# Designing an antibody Fv against a bacterial DUF4911 domain-containing protein

The target, a DUF4911 domain-containing protein: MRLAFYTMQCEKLTLKIERREISYVRNTLESYDGMALVHTIDSATALIQVYVAPGCRDMVYSILESLRREGVSIFLTAEAKN

The starting Fv, numbered sequentially along each chain (H: marks heavy-chain residues, L: light-chain residues, and target residues have no prefix): VH: EVKLHQSGAELVNPGASVKISCKAPGYDISFDSMEWVKQRPGHGLEWIGEIIVWKRKTNYNEKFKDKATFTADTSSNTAYMQLSSLTSDDSAVYYCAKIEVGYWGQGTTVTVSS VL: DIELTQSPSSMYASLGERVTITCKASQDISKHLNWFQQKPGKSPKTLIYHTTRLQDGVPSRFSGSGSGQDYSLIISSLEFEDMGIYYCLQYDSPPYTFGGGTKLELK

The two are predicted to dock like this:
Amino acid sequence: MRLAFYTMQCEKLTLKIERREISYVRNTLESYDGMALVHTIDSATALIQVYVAPGCRDMVYSILESLRREGVSIFLTAEAKN
Amino acid sequence: EVKLHQSGAELVNPGASVKISCKAPGYDISFDSMEWVKQRPGHGLEWIGEIIVWKRKTNYNEKFKDKATFTADTSSNTAYMQLSSLTSDDSAVYYCAKIEVGYWGQGTTVTVSS
Amino acid sequence: DIELTQSPSSMYASLGERVTITCKASQDISKHLNWFQQKPGKSPKTLIYHTTRLQDGVPSRFSGSGSGQDYSLIISSLEFEDMGIYYCLQYDSPPYTFGGGTKLELK
Repeated sequence: MRLAFYTMQCEKLTLKIERREISYVRNTLESYDGMALVHTIDSATALIQVYVAPGCRDMVYSILESLRREGVSIFLTAEAKN
Repeated sequence: EVKLHQSGAELVNPGASVKISCKAPGYDISFDSMEWVKQRPGHGLEWIGEIIVWKRKTNYNEKFKDKATFTADTSSNTAYMQLSSLTSDDSAVYYCAKIEVGYWGQGTTVTVSS
Repeated sequence: DIELTQSPSSMYASLGERVTITCKASQDISKHLNWFQQKPGKSPKTLIYHTTRLQDGVPSRFSGSGSGQDYSLIISSLEFEDMGIYYCLQYDSPPYTFGGGTKLELK
């Protein structure tokens, strides 16, 4: 499953979030079967990558917005998106 | 560091239009939204509305639906608000903001002359 | 529209004093409430977001509490730099609305 995500034509999002929220954000996004895979780039700077399956963009963005409304500080970095 | 940087002050004639920019270095607005707020002395703060860039959708406060137009340019990472048919009531400080997480631009003063 | 009523509208306080400012919403806003400070000629500076979360760079003497319709901002020990106008803001439902402000002045 995880290797298949890395070989797919997935959209990649790079997020800056608070370190204490990384597990919560990962678990929330990965709880949806086949929607997204989360990879931690750097836990010290709280950077994660989210690999979004084709067709799942709007669902991922809706979940991120819902998390923001509940006080999770989430920002996309200025890194190039794929 | 996330910062919202707005265009400079505007002195404009009644009946003209003005376009205020809000740059957001440090994050990508194509996956996010931007909100706009008006502040005048004696009238407090008023939410003008929002652009939800990832949905390609705008929501306007009813008071401003015929006054303000929101756009975004994802290639320059910039949100815009255009104010049309300016009158003295439009003289104010305008802010872009990301309200849910508490970030504000520095403000743009618009002054509509006599 | 959701109405936010701040109390008091203005107050005087001494250095080191505990200050409490309240914000009452006309309906349940589910903790979707921020507090910000504004000094004359300056842009808003967020202190607290989502009722209790301290914004980066804000001193720990600031705290927030509340639920439902009733919310409070607390300054545990007033400092000279805390003078200014304090606002609450709800983001539970559009149009988002603001309290009328509380002017905090030093005795």

All structures and binding outcomes here are computational predictions, and none has been measured.

## Round 1: L:Y91E

In the starting design, our first parent, L:Tyr91 of CDR-L3 rests against the target's Arg69 and hydrogen-bonds with it, including to its backbone. L:Y91E is predicted to weaken binding, so the parent stays.

The variant cannot be placed reliably on the target, leaving its contacts unknown. Glutamate might seem a natural partner for arginine, but the ring's broad surface may matter more here.

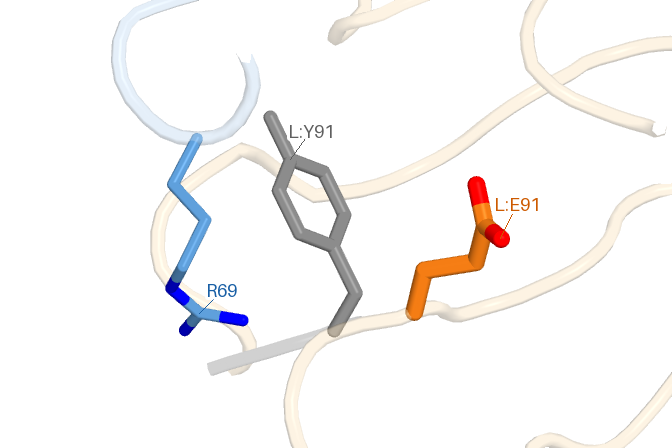
L:Y91E near Arg69, with the old side chain in gray, the new one in orange and target residues in blue. Only one of the repeated predictions is pictured each time, with dashes for its possible hydrogen bonds; the discussion ignores those that don't recur across predictions.

## Round 2: L:H32A

L:His32 of CDR-L1 lies against Arg69 and makes hydrogen bonds to both Arg69 and Glu70. As far as predicted binding goes, L:H32A is detrimental, and it is dropped.

Again, no trustworthy model of the complex emerges. Alanine's methyl group presumably replaces neither the ring's contact surface nor its hydrogen bonds.

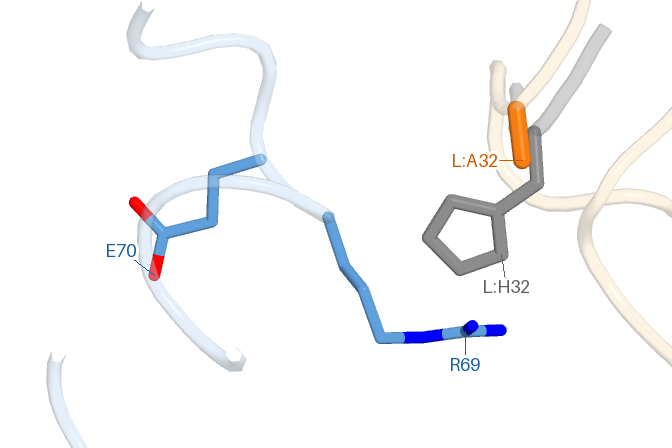
L:H32A near the target's Arg69 and Glu70.

## Round 3: H:F31Y

H:Phe31 of CDR-H1 nestles among Leu13, Tyr61 and Leu76. The H:F31Y variant shows essentially unchanged predicted binding and is not kept.

Tyrosine retains Tyr61 and Leu76, exchanges Leu13 for Lys81, and hydrogen-bonds to Glu11. A new hydrogen bond often just replaces one with water, which may explain the even trade.

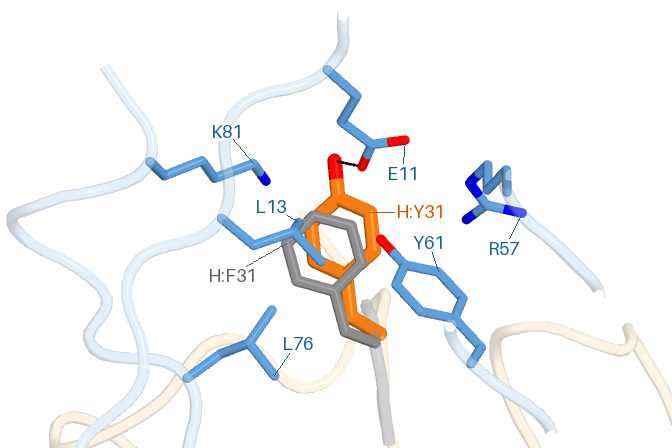
H:F31Y with the target's Glu11, Leu13, Tyr61, Leu76 and Lys81.

## Round 4: H:E100Y + L:L33F

H:Glu100 of CDR-H3 sits near the like-charged Glu65, while L:Leu33 of CDR-L1 has no lasting contact with the target. In the H:E100Y + L:L33F variant, the modelled interaction is strengthened, and this becomes the parent.

H:Tyr100 lies across Glu65, Arg68 and Arg69 on a target helix, whereas L:Phe33 makes no steady contact. Nearby, H:Phe31 gains Leu15 and Leu64, and H:Ser33 hydrogen-bonds to Glu65. Replacing a repulsive charge with a ring is a plausible explanation, but the two changes come together, so neither can take the credit alone.

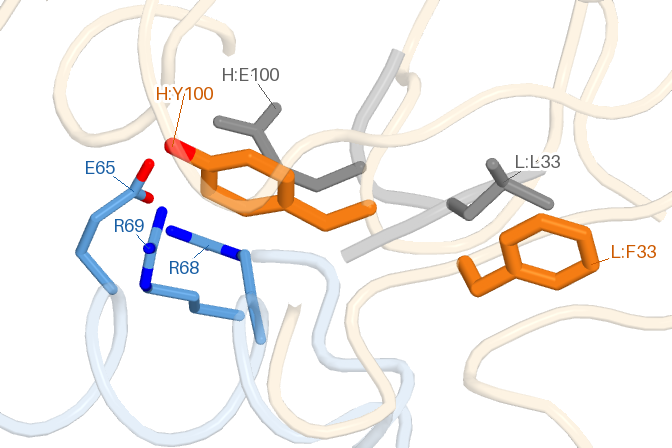
H:E100Y + L:L33F, with the target's Glu65, Arg68 and Arg69.

## Round 5: L:Y49W

The framework residue L:Tyr49 hydrogen-bonds to Glu18 and touches Gly71. Think of L:Y49W as a neutral change for predicted binding; the parent stands.

Tryptophan spreads over Gly71, Val72 and Ser73 but gives up the hydrogen bond. Elsewhere, L:Arg53 gains a salt bridge to Glu18, while H:Lys98 leaves Phe75 and approaches the like-charged Arg68. Gains and losses appear to cancel.

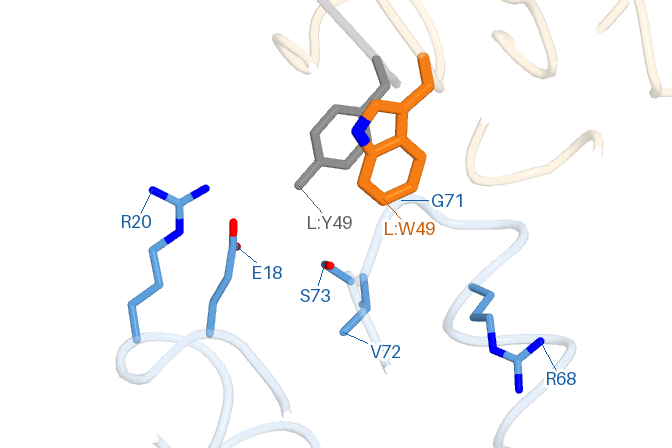
L:Y49W with the target's Glu18, Gly71, Val72 and Ser73.

## Round 6: H:Y27W

H:Tyr27 of CDR-H1 leans on Phe75 and Thr77 in a target loop. H:Y27W probably makes no difference to binding, by the prediction, and is set aside.

The larger ring also reaches Lys16 and Leu76, and H:Asp28 forms a salt bridge with Lys81. Tyrosine may already cover the surface that matters here.

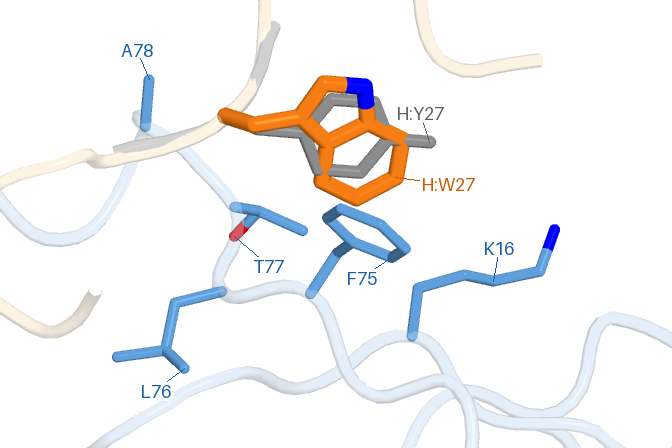
H:Y27W with the target's Lys16, Phe75, Leu76 and Thr77.

## Round 7: H:S30E

H:Ser30 of CDR-H1 only grazes Arg57 and Tyr61. H:S30E is predicted to have no real effect on binding, so serine remains.

Glutamate forms salt bridges with Arg57 and Lys81, while H:Phe31 loses Leu15. Charge pairs at an interface's edge often barely repay the cost of shedding water, which may apply here.

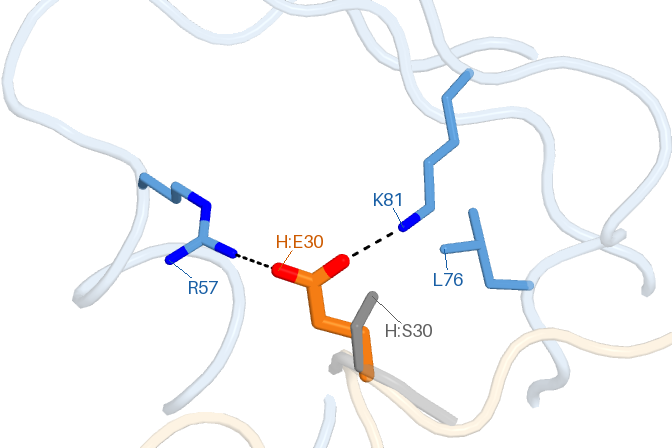
H:S30E with the target's Arg57, Leu76 and Lys81.

## Round 8: H:Y100W

The parent's H:Tyr100 covers Glu65, Arg68 and Arg69. For predicted binding to the target, H:Y100W is beneficial, and it is carried forward.

Tryptophan touches the same residues, but its broader ring probably fits their long side chains better. Glu65 also changes partners, losing H:Ser33 and the nearby negative charge of H:Asp32 while gaining a hydrogen bond from H:Trp54 and a salt bridge with H:Lys55. This single change shows that position 100 matters in its own right.

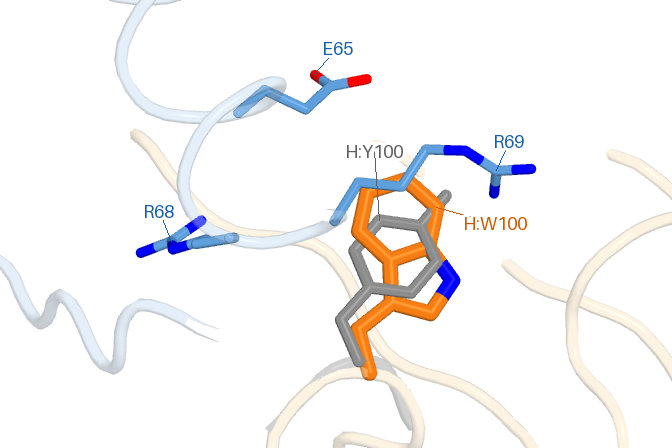
H:Y100W with the target's Glu65, Arg68 and Arg69.

## Round 9: H:D28W + H:W54H

H:Asp28 of CDR-H1 touches Leu76 and shares a backbone hydrogen bond with it. H:Trp54 of CDR-H2 spans Asp58, Tyr61, Ser62 and Glu65, hydrogen-bonding to the last. The H:D28W + H:W54H variant shows greatly reduced predicted binding and is discarded.

H:Trp28 still touches Leu76, but the backbone bond is gone, as is one between H:Gly26 and Ala78. The smaller H:His54 reaches only Tyr61 and Glu65. Either the disturbed backbone pairing or the reduced helix coverage could be responsible, or both.

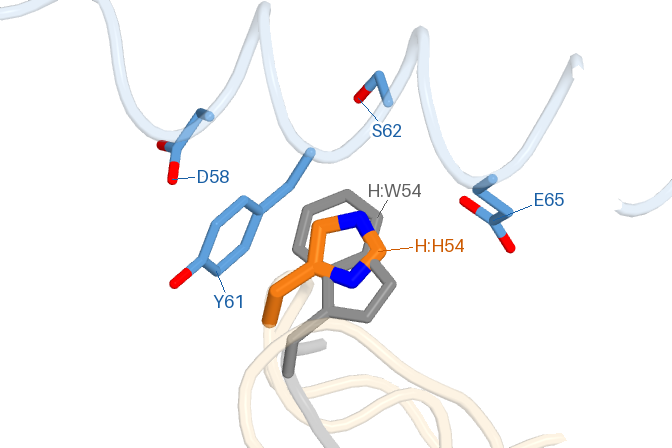
H:W54H with the target's Asp58, Tyr61, Ser62 and Glu65.

## Round 10: L:H50R

L:His50 of CDR-L2 sits against Glu70 and Gly71 and hydrogen-bonds to Glu70. In the L:H50R variant, the computed interaction is about the same, so the parent is retained.

Arginine keeps both neighbors and forms a salt bridge with Glu70, while H:Val101 loses Ser73. Histidine may already satisfy that glutamate well enough.

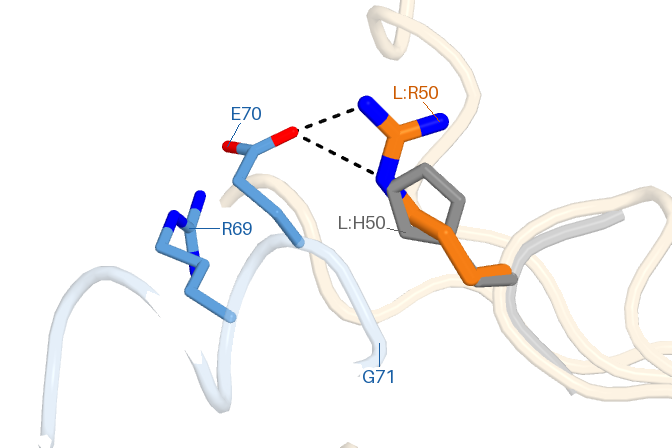
L:H50R with the target's Arg69, Glu70 and Gly71.

## Round 11: L:R53K

L:Arg53 of CDR-L2 forms a salt bridge with Glu21, touches Gly71 and hydrogen-bonds to its backbone, and lies near the like-charged Arg20. Think of L:R53K as an even swap in predicted binding; it is not adopted.

Lysine preserves the favorable contacts and avoids Arg20. Either long, positive side chain seems to serve.

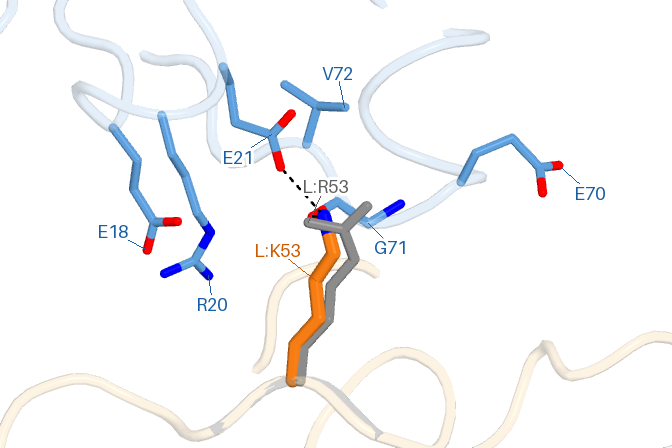
L:R53K with the target's Arg20, Glu21 and Gly71.

## Round 12: H:W100I + L:H32Y

H:Trp100 covers Glu65, Arg68 and Arg69, while L:His32 touches Arg69 and hydrogen-bonds to Glu70. In the prediction, H:W100I + L:H32Y severely impairs binding, and the parent stays.

Both new residues touch only Arg69. The hydrogen bonds from H:Trp54 to Glu65 and from H:Gly26 to Ala78 also disappear. Losing the broad ring and losing the bond to Glu70 are both plausible causes, and this round cannot separate them.

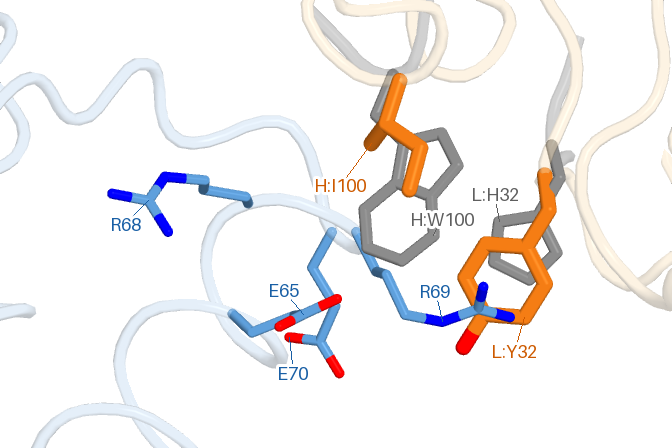
H:W100I + L:H32Y with the target's Glu65, Arg68, Arg69 and Glu70.

## Round 13: H:W54R

H:Trp54 lies along the helix from Asp58 to Glu65, with a hydrogen bond to Glu65. H:W54R is predicted to weaken binding and is dropped.

Arginine forms a salt bridge with Glu65 and still touches Tyr61, but loses Asp58 and Ser62. The charge pair apparently cannot replace the wide aromatic surface.

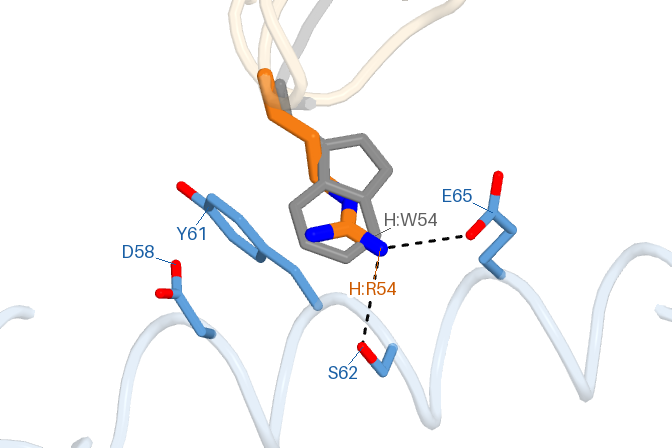
H:W54R with the target's Asp58, Tyr61, Ser62 and Glu65.

## Round 14: H:W100R

H:Trp100 rests on a patch of mixed charge: Glu65, Arg68 and Arg69. As far as modelled binding goes, H:W100R is detrimental, so tryptophan stays.

Arginine pairs with Glu65 but sits near the positive Arg69, and H:Trp54 and H:Lys55 both lose Glu65. Glutamate at this position also faced a like charge, which suggests that a neutral ring suits the patch better than either sign.

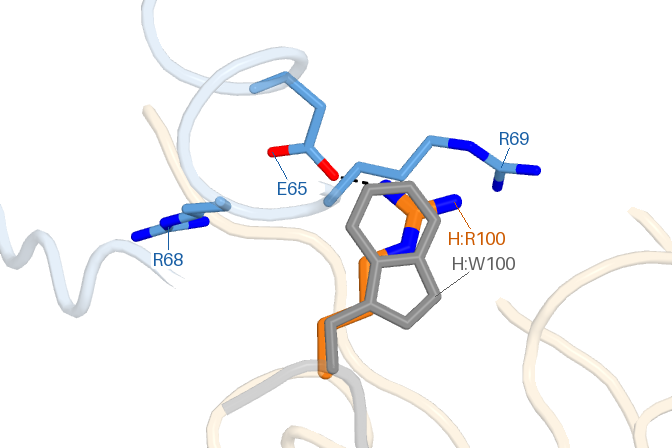
H:W100R with the target's Glu65, Arg68 and Arg69.

## Round 15: H:S33R

In the current parent, H:Ser33 of CDR-H1 has no persistent target contact. The H:S33R variant shows improved predicted binding and becomes the parent.

Arginine forms a salt bridge with Glu65, and the backbone of H:Phe31 hydrogen-bonds to Arg68. In exchange, H:Asp32 loses its salt bridge with Arg68, and H:Trp54 and H:Lys55 lose their polar bonds to Glu65. Arginine also reached Glu65 from positions 54 and 100; the likely difference is that here both tryptophans remain.

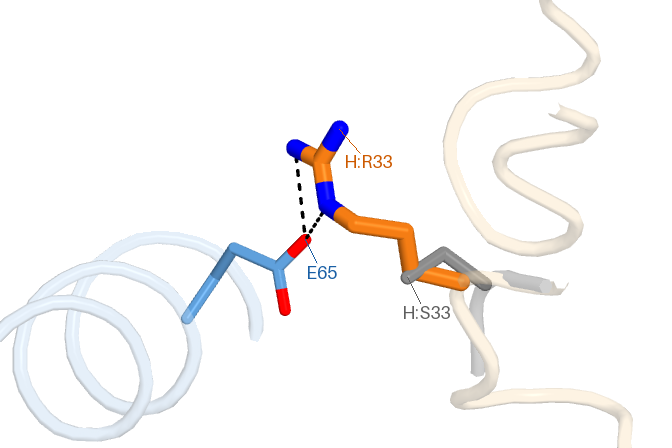
H:S33R with the target's Glu65.

## The resulting design

The best design carries H:S33R + H:E100W + L:L33F relative to the start. Its predicted binding is far better, and its interface is modelled with confidence.

Its sequence: VH: EVKLHQSGAELVNPGASVKISCKAPGYDISFDRMEWVKQRPGHGLEWIGEIIVWKRKTNYNEKFKDKATFTADTSSNTAYMQLSSLTSDDSAVYYCAKIWVGYWGQGTTVTVSS VL: DIELTQSPSSMYASLGERVTITCKASQDISKHFNWFQQKPGKSPKTLIYHTTRLQDGVPSRFSGSGSGQDYSLIISSLEFEDMGIYYCLQYDSPPYTFGGGTKLELK

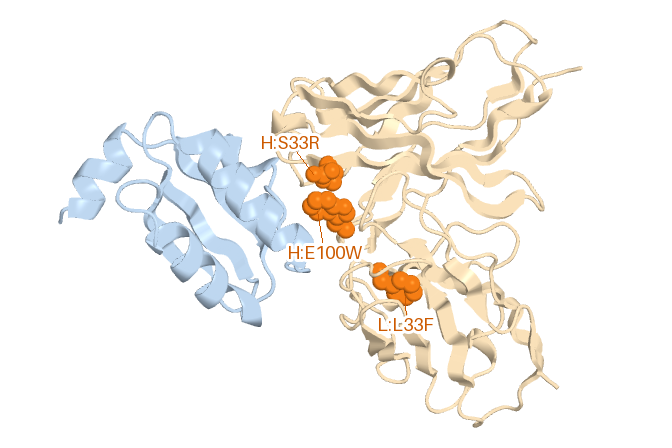
The final complex, with the target in pale blue, the binder in pale orange and side chains that differ from the start as orange spheres.

## What this target wants from a binder

The predictions favor broad aromatic coverage of the helix from Tyr61 to Arg69, with tryptophans at H:54 and H:100 and phenylalanine or tyrosine at H:31. They favor pairing Glu65 with an arginine at H:33, where no ring is sacrificed. Around Arg69, they favor keeping L:Tyr91 and L:His32.

The following target loop meets L:49, L:50 and L:53 at Gly71, and a cluster including H:Tyr27, H:Val101 and H:Tyr103 at Phe75. H:Gly26 and H:Asp28 pair with the backbones of Ala78 and Leu76. Larger rings at H:27 or L:49 and extra salt bridges from H:30 or L:50 bring no predicted gain, and L:53 accepts arginine or lysine.

The predictions argue against a charge at H:100, arginine at H:54, glutamate at L:91 and alanine at L:32. Both paired changes that shrink a tryptophan on the helix fare especially poorly, though the partner change may share the blame in each.